Biochemist: The target is an HTH arsR-type domain-containing protein from Sphingomonas.

Target sequence: MELDRAVVAFAALAQATRLRTLQLLVGHDGREVRASDIAAALEVPSNTMSTHLAILNRAGLVKSVRNGREVLYSADPKAVHDLLGFAGETILPSDKRLKTRQ

Starting nanobody: QVQLQESGGGLVQPGGSLRLSCAASGSISSIVHMGWYRQAPGKQREPVAISKFAGTLKYAEPVKGRFTISRDNAQNKVYLQMNSLKPEDTAVYYCWLRELSASEDSWGQGTQVTVSS

Structure prediction before any mutation:
């Protein structure tokens, strides 16, 4: 993952509702969910939820699919994995101790 | 289809304590809210305590400070610790949950709690 993409992804998660949204969608095994159901689960107004989902979608952390008049959302597990991999390789030193082949 | 199994009800003296437990099993997608409702004789079923997905705990006014809800999301369990029990707490207590995108809530069969001298 490129640095600029990682910065956008971390910024998208630096808000409680957006982090909770990603947790909810990842826990739903990538199945598609209506924005209204996410809003109800997190107890946020529909317009606020739509704004959060747009931010997460632009950051590549969630996918959207149009179904008639509704938009359905799911987590992008590859994008989440890539972000965590970036953090582990560039921020966390824990695995670098093991690279010295003891 | 979700199945809910309550346990821990019984007969207790005023001022006593009981701990209710509920386990969810079966075909569960994603549980959003879990909690407890109760129904006294001749009354409508009413909420007692609800543990919401975002971490919010909601209590009915008559039980605030006496009842504590807790939740084990890894095991799909919810608990109700009932302290300082009063005769007016006598009711059938129902475990309840709501799944993400489900059209219907899920209910247990109920467990009797009786507070009497």
């Amino acid at each position: 993952m490129e640095l600029d993409r990682a910065v956008v992804a971390f910024a998208a998660l630096a808000q409680a509702t957006r982090l909770r949204t990603l947790q909810l969608l990842v826990g739903h095994d990538g199945r598609e969910v209506r924005a209204s159901d996410i809003a109800a689960a997190l107890e946020v107004p529909s317009n606020t939820m739509s704004t959060h989902l747009a931010i997460l979608n632009r950051a590549g952390l969630v996918k959207s699919v149009r179904n008639g008049r509704e938009v359905l959302y799911s987590a992008d597990p590859k994008a989440v994995h890539d972000l965590l991999g970036f953090a582990g390789e560039t921020i966390l030193p824990s695995d670098k101790r093991l690279k010295t082949r003891q | 289809q979700v199945q809910l199994q309550e346990s821990g009800g019984g007969l207790v003296q005023p001022g006593g304590s009981l701990r209710l437990s509920c386990a969810a099993s079966g075909s569960i997608s994603s549980i959003v809210h879990m909690g407890w409702y109760r129904q006294a004789p001749g009354k409508q079923r009413e909420p007692v305590a609800i543990s919401k997905f975002a971490g919010t705990l909601k209590y009915a006014e008559p039980v605030k400070g006496r009842f504590t809800i807790s939740r084990d999301n890894a095991q799909n369990k919810v608990y109700l610790q009932m302290n300082s029990l009063k005769p007016e707490d006598t009711a059938v207590y129902y475990c309840w949950l709501r799944e993400l995108s489900a059209s219907e809530d899920s209910w247990g069969q109920g467990t009797q709690v009786t507070v009497s001298s």

Structural biologist: Every structure and effect here is predicted by a model rather than measured.

Biochemist: What does S29D/L100F/S101Y do to the nanobody?

Structural biologist: It makes binding far less likely, by the model. Originally, L100 in CDR3 rests against target L24, H28, V33 and D37, and its neighbour S101 hydrogen-bonds to D37. In CDR1, S29 only grazes the target. The new design has no reliable placement, so crowding by the two aromatic rings is just a guess. The starting sequence remains the working design.

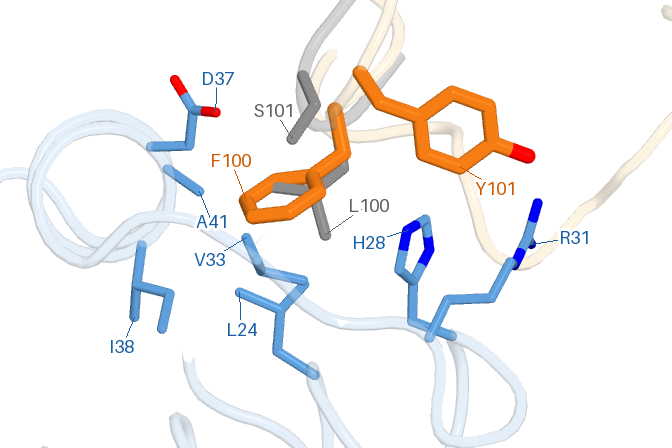
L100F/S101Y is overlaid on the earlier pose near target L24, H28, V33 and D37, with old side chains gray, new ones orange and target residues blue. Dashes in these pictures mark polar contacts in a single prediction; only those that persist from model to model count as bonds in the text.

Biochemist: What about S29G/H33L/A54W?

Structural biologist: This one is more likely to bind, by the model, and becomes the working design. In CDR2, A54 hardly reached target R20, whereas tryptophan lies against both R20 and L42. The two CDR1 replacements give up faint contacts and make no lasting ones. A broad ring plausibly suits the leucine and the arginine's long side chain, but any of the three replacements could contribute.

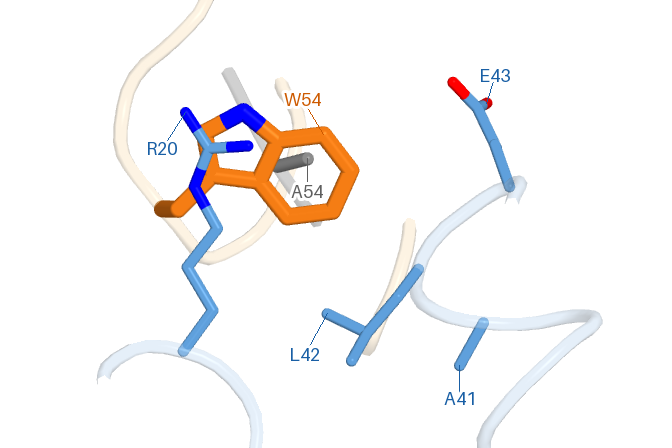
A54W is shown with target R20, A41, L42 and E43.

Biochemist: How does S30A/W54F/L100T fare?

Structural biologist: The model finds it much less likely to bind, and it is dropped. Alanine lacks the hydroxyl that S30, in CDR1, uses to hydrogen-bond to target H28 and the G27 backbone. Phenylalanine and threonine also offer less nonpolar surface than the residues they replace. With no dependable pose, I cannot say which loss matters.

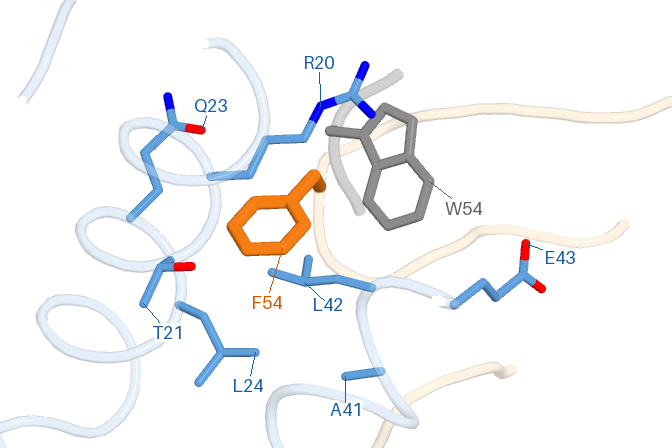
W54F appears among target R20, Q23, L24 and L42.

Biochemist: And W54Q alone?

Structural biologist: Binding becomes far less likely in the prediction, so W54 stays. The ring that covered target R20 and L42 gives way to a flexible, polar amide, and the model can no longer place the nanobody with confidence. This replacement alone accounts for the drop, perhaps because glutamine is a poor partner for that partly greasy surface.

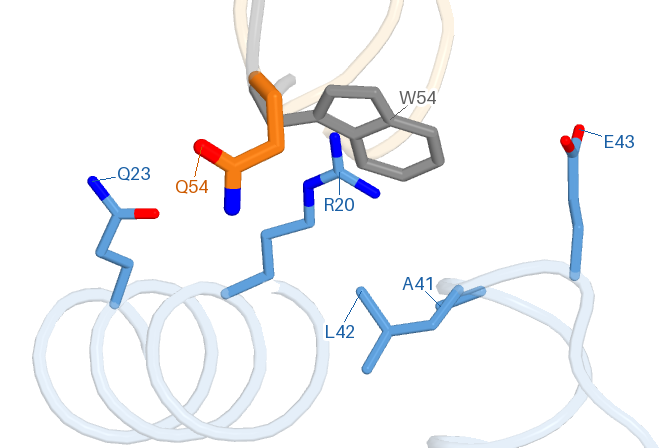
W54Q is overlaid on the earlier pose beside target R20, Q23 and L42.

Biochemist: What happens with L33P/F53A/L100Y?

Structural biologist: By the model, it is far less likely to bind and is set aside. Binder L33 had no lasting contact, but proline could distort CDR1. Alanine removes the CDR2 ring that lay against target R20, L24 and L42, while tyrosine adds bulk at binder position 100. Each is a possible cause, and no trustworthy pose separates them.

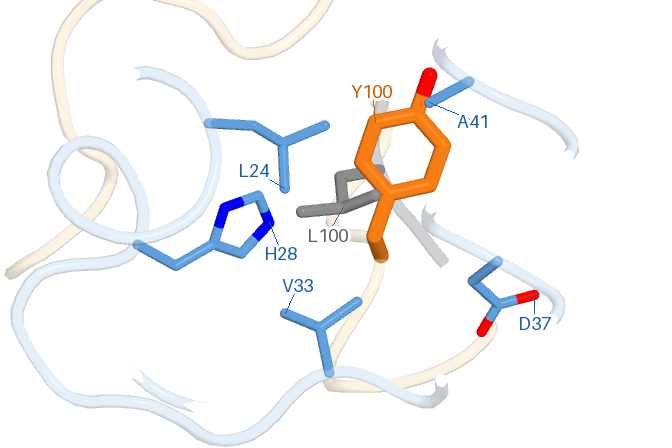
L100Y is drawn with target L24, H28, V33 and D37.

Biochemist: How about K52R/W54Q/L100N?

Structural biologist: The modelled chance of binding falls sharply, leaving the working design as it is. In CDR2, K52 formed a salt bridge with target E43. Arginine keeps that charge, while asparagine puts a polar group where L100 made packing contacts. The new contacts are uncertain, and since W54Q is damaging alone, this says little about the other two replacements.

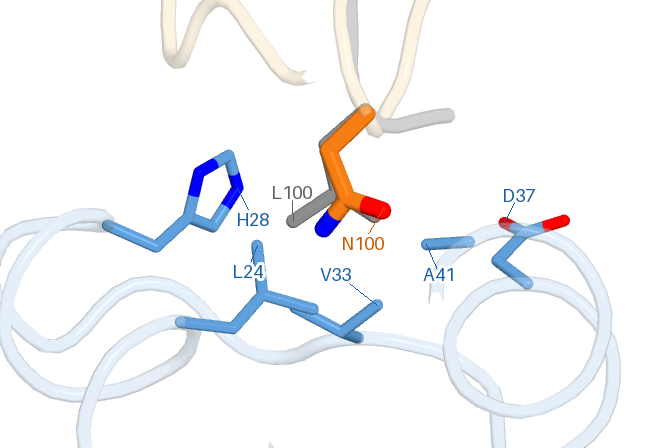
L100N is superimposed on the earlier pose near target L24, H28, V33 and D37.

Biochemist: What comes of W54T/L100I/S101G?

Structural biologist: It is about as likely to bind as the working design, by the model, and is not adopted. Threonine keeps contact with target L42, and its backbone hydrogen-bonds to R20. Isoleucine retains leucine's partners and adds target I38, while glycine loses the hydrogen bond to target D37. Binder S30 also rearranges its bonds and reaches target L24. So position 54 can do without a ring in this combination, though gains and losses may be cancelling.

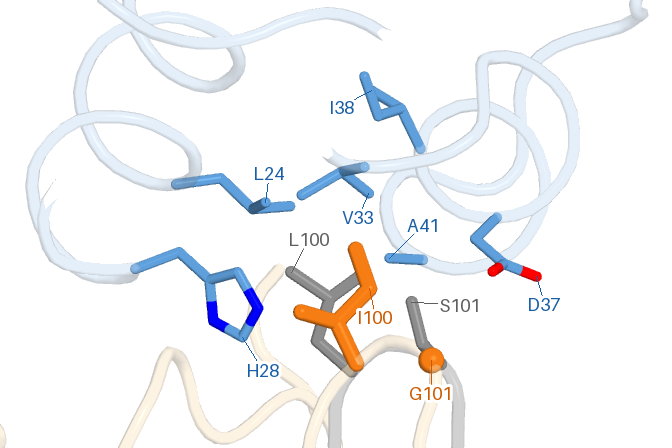
L100I/S101G is shown beside target L24, H28, V33, D37 and I38.

Biochemist: And S101G by itself?

Structural biologist: The model rates it more likely to bind, making it the working design. Glycine gives up the hydrogen bond to target D37 and only brushes that residue. Elsewhere, binder S27 gains a hydrogen bond to target R31, and binder S30 trades its bond to the target's H28 side chain for one to the L24 backbone. Trimming CDR3 may let CDR1 settle more favorably. It also suggests that W54T and L100I together offset this benefit in the previous design.

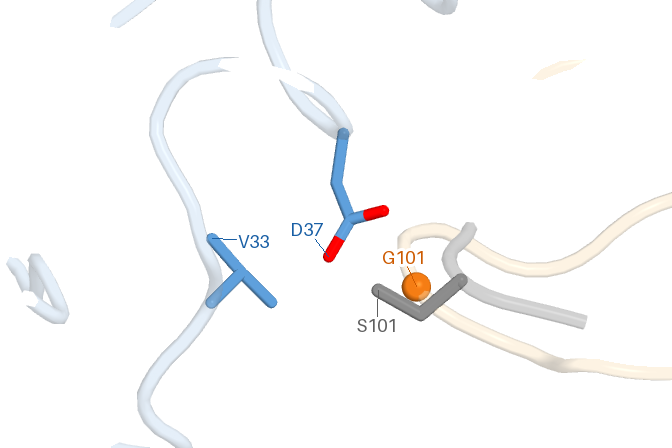
S101G appears next to target V33 and D37.

Biochemist: What does G29S/V32I/W54Q give?

Structural biologist: A design predicted to be much less likely to bind, which is not kept. In CDR1, G29 skimmed the target and V32 sat against target A41, and both now grow larger. Binder W54 was touching target R20, A41 and L42. No reliable pose emerges, but W54Q could explain the drop without either CDR1 replacement being harmful.

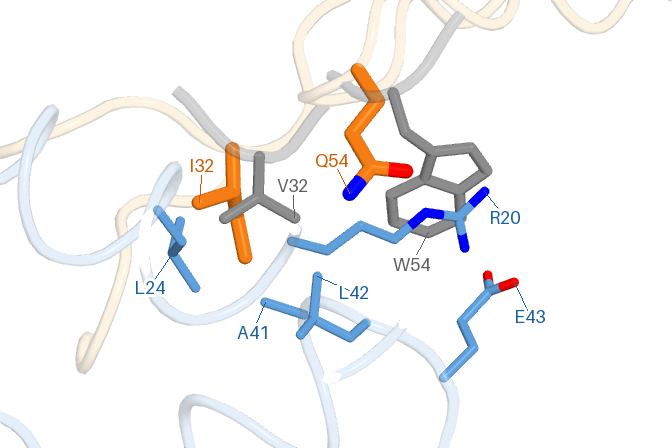
V32I/W54Q is drawn with target R20, A41 and L42.

Biochemist: Where does S30R/K52R/F53Y land?

Structural biologist: It is far less likely to bind, by the model, so the working design stands. Binder S30 hydrogen-bonded to the target backbone at L24, G27 and H28. Arginine stays in that area, but its side chain bonds to the Q23 backbone instead. Binder Y53 loses phenylalanine's hold on target R20, L24 and L42, while R52 keeps the salt bridge to target E43 and adds a bond to the A41 backbone. I suspect the loss of serine's close fit or of the packing at 53, though neither is isolated.

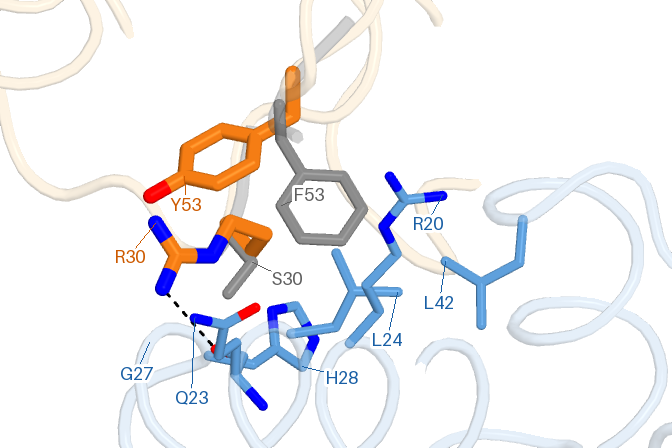
S30R/F53Y is shown with target R20, Q23, L24, G27, H28 and L42.

Biochemist: What is the result of I28T/G29L/G101K?

Structural biologist: Binding is much less likely, according to the model, and these replacements are discarded. All three original residues touched the target only lightly: I28 at R31, G29 around G27, H28 and R31, and G101 at D37. Those contacts do not explain the drop, and the new pose is uncertain. The glycines may provide room or backbone shapes that larger residues cannot.

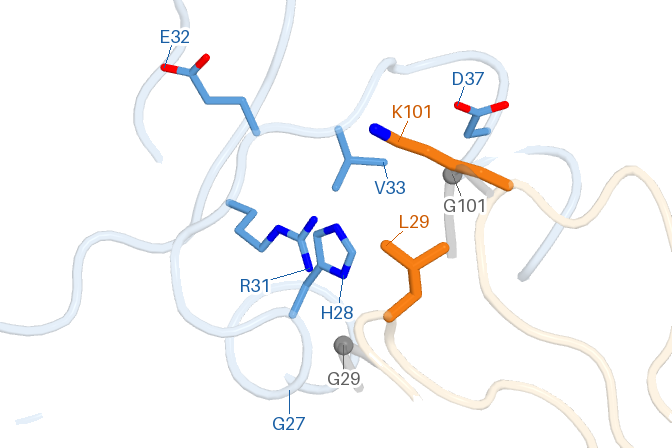
G29L/G101K appears with target G27, H28, R31 and D37.

Biochemist: And I28M/S30G/L100V?

Structural biologist: The model judges it far less likely to bind, and nothing carries forward. Glycine removes the hydroxyl linking binder S30 to the target helix. Valine is shorter than L100 and may not span target L24, H28, V33 and D37. Both explanations are inferred from the old contacts, since the complex cannot be placed confidently, and methionine's part is unknown.

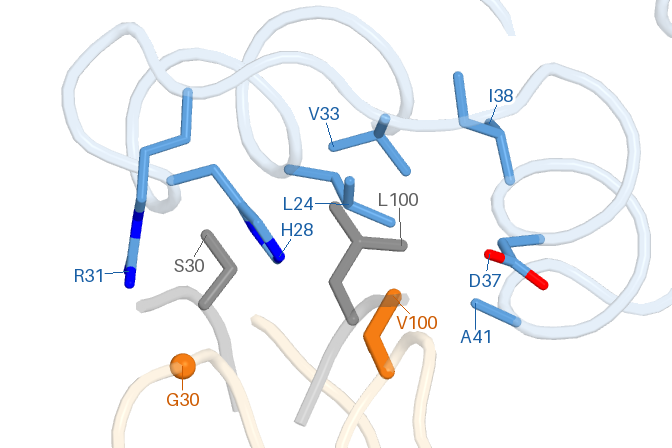
S30G/L100V is drawn near target L24, H28, V33 and D37.

Biochemist: What does I28P do?

Structural biologist: The predicted likelihood of binding is essentially unchanged, and the working design keeps I28. Proline grazes target R31 just as isoleucine does, while binder S27 now bonds to R31 through its backbone instead of its side chain. This edge of CDR1 seems to tolerate a more rigid residue.

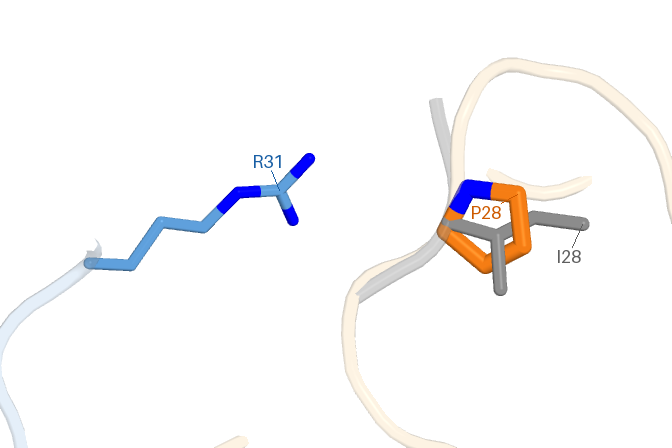
I28P is shown beside target R31.

Biochemist: How does S30R/F53Y/W54Q compare?

Structural biologist: It is much less likely to bind than the working design, by the model, and is left behind. It alters both the serine that bonds to the target backbone and the CDR2 pair covering target R20, L24, A41 and L42. No convincing pose results. W54Q might be enough, although the other two replacements have also appeared together in an unfavorable design.

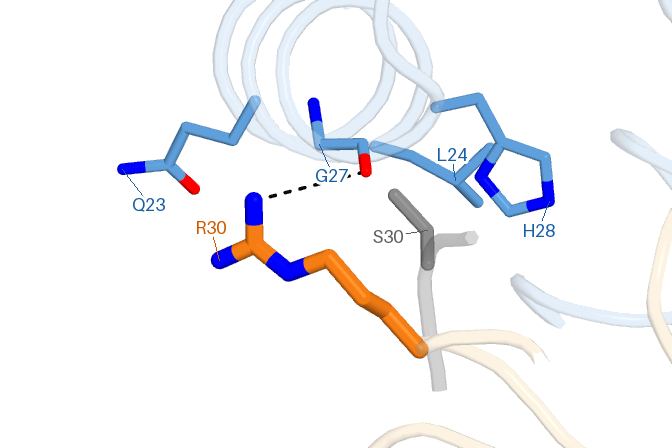
S30R appears with target Q23, L24, G27 and H28.

Biochemist: What about I28L?

Structural biologist: The model sees it as about equally likely to bind, so the working design is unchanged. Leucine makes the same glancing contact with target R31 as isoleucine. That fits a peripheral position where side-chain shape matters little.

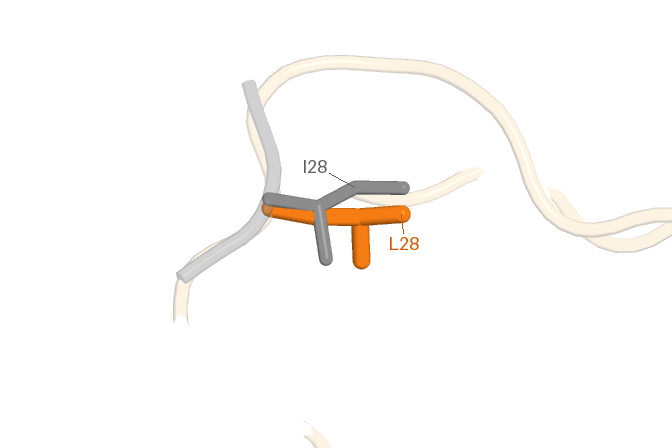
I28L is shown with no target residue close enough to be drawn.

Biochemist: And I28Y/K52R/F53I?

Structural biologist: By the model, this is more likely to bind, and it becomes the working design. Binder Y28 still only brushes target R31. R52 keeps lysine's salt bridge to target E43, lies against that residue, and adds hydrogen bonds to the A40 and A41 backbone, as arginine's several donors allow. I53 touches only target L24, giving up R20 and L42, while its neighbour W54 extends onto target Q23 and L24. The arginine's bonds and extra room for tryptophan are plausible causes, but their effects are not separated.

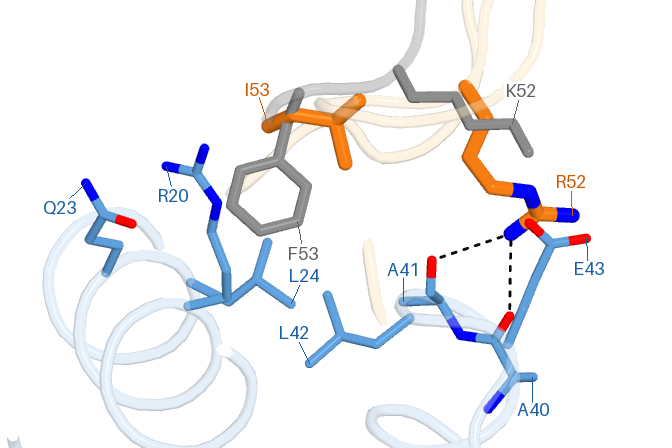
K52R/F53I is drawn with target L24, A40, A41, L42 and E43.

Biochemist: Which design is best overall?

Structural biologist: That one, carrying I28Y/S29G/H33L/K52R/F53I/A54W/S101G. The model finds it far more likely to bind than the starting nanobody, with moderate confidence in its interface.

Final sequence: QVQLQESGGGLVQPGGSLRLSCAASGSYGSIVLMGWYRQAPGKQREPVAISRIWGTLKYAEPVKGRFTISRDNAQNKVYLQMNSLKPEDTAVYYCWLRELGASEDSWGQGTQVTVSS

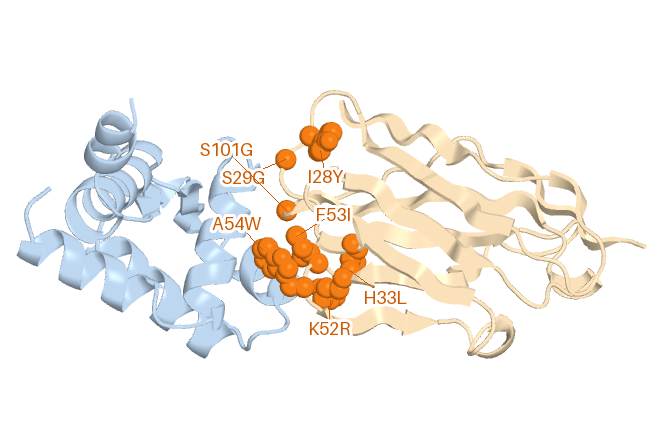
The whole final complex shows the target in pale blue and the binder in pale orange, with side chains that differ from the start as orange spheres.

Biochemist: So what does this target want from a binder?

Structural biologist: The predictions favor nonpolar packing on its helices, flanked by polar contacts. Binder W54 covers target R20, Q23, L24 and L42, supported by I53 on target L24 and V32 on target A41. At binder position 100, leucine, or perhaps isoleucine, suits target H28, V33 and D37. Around these, the model favors a small hydroxyl at binder position 30 for the helix backbone and a positive side chain at 52 for target E43, with binder E99 pairing with target R31. Glycine is preferred to serine at binder position 101, while position 28 accepts varied residues.

The clearest thing to avoid, by the model, is glutamine at 54. Replacing S30, putting alanine or tyrosine at 53, using aromatic, polar or shorter residues at 100, and adding bulk at 29 or 101 also look unfavorable, although that evidence comes only from combined replacements.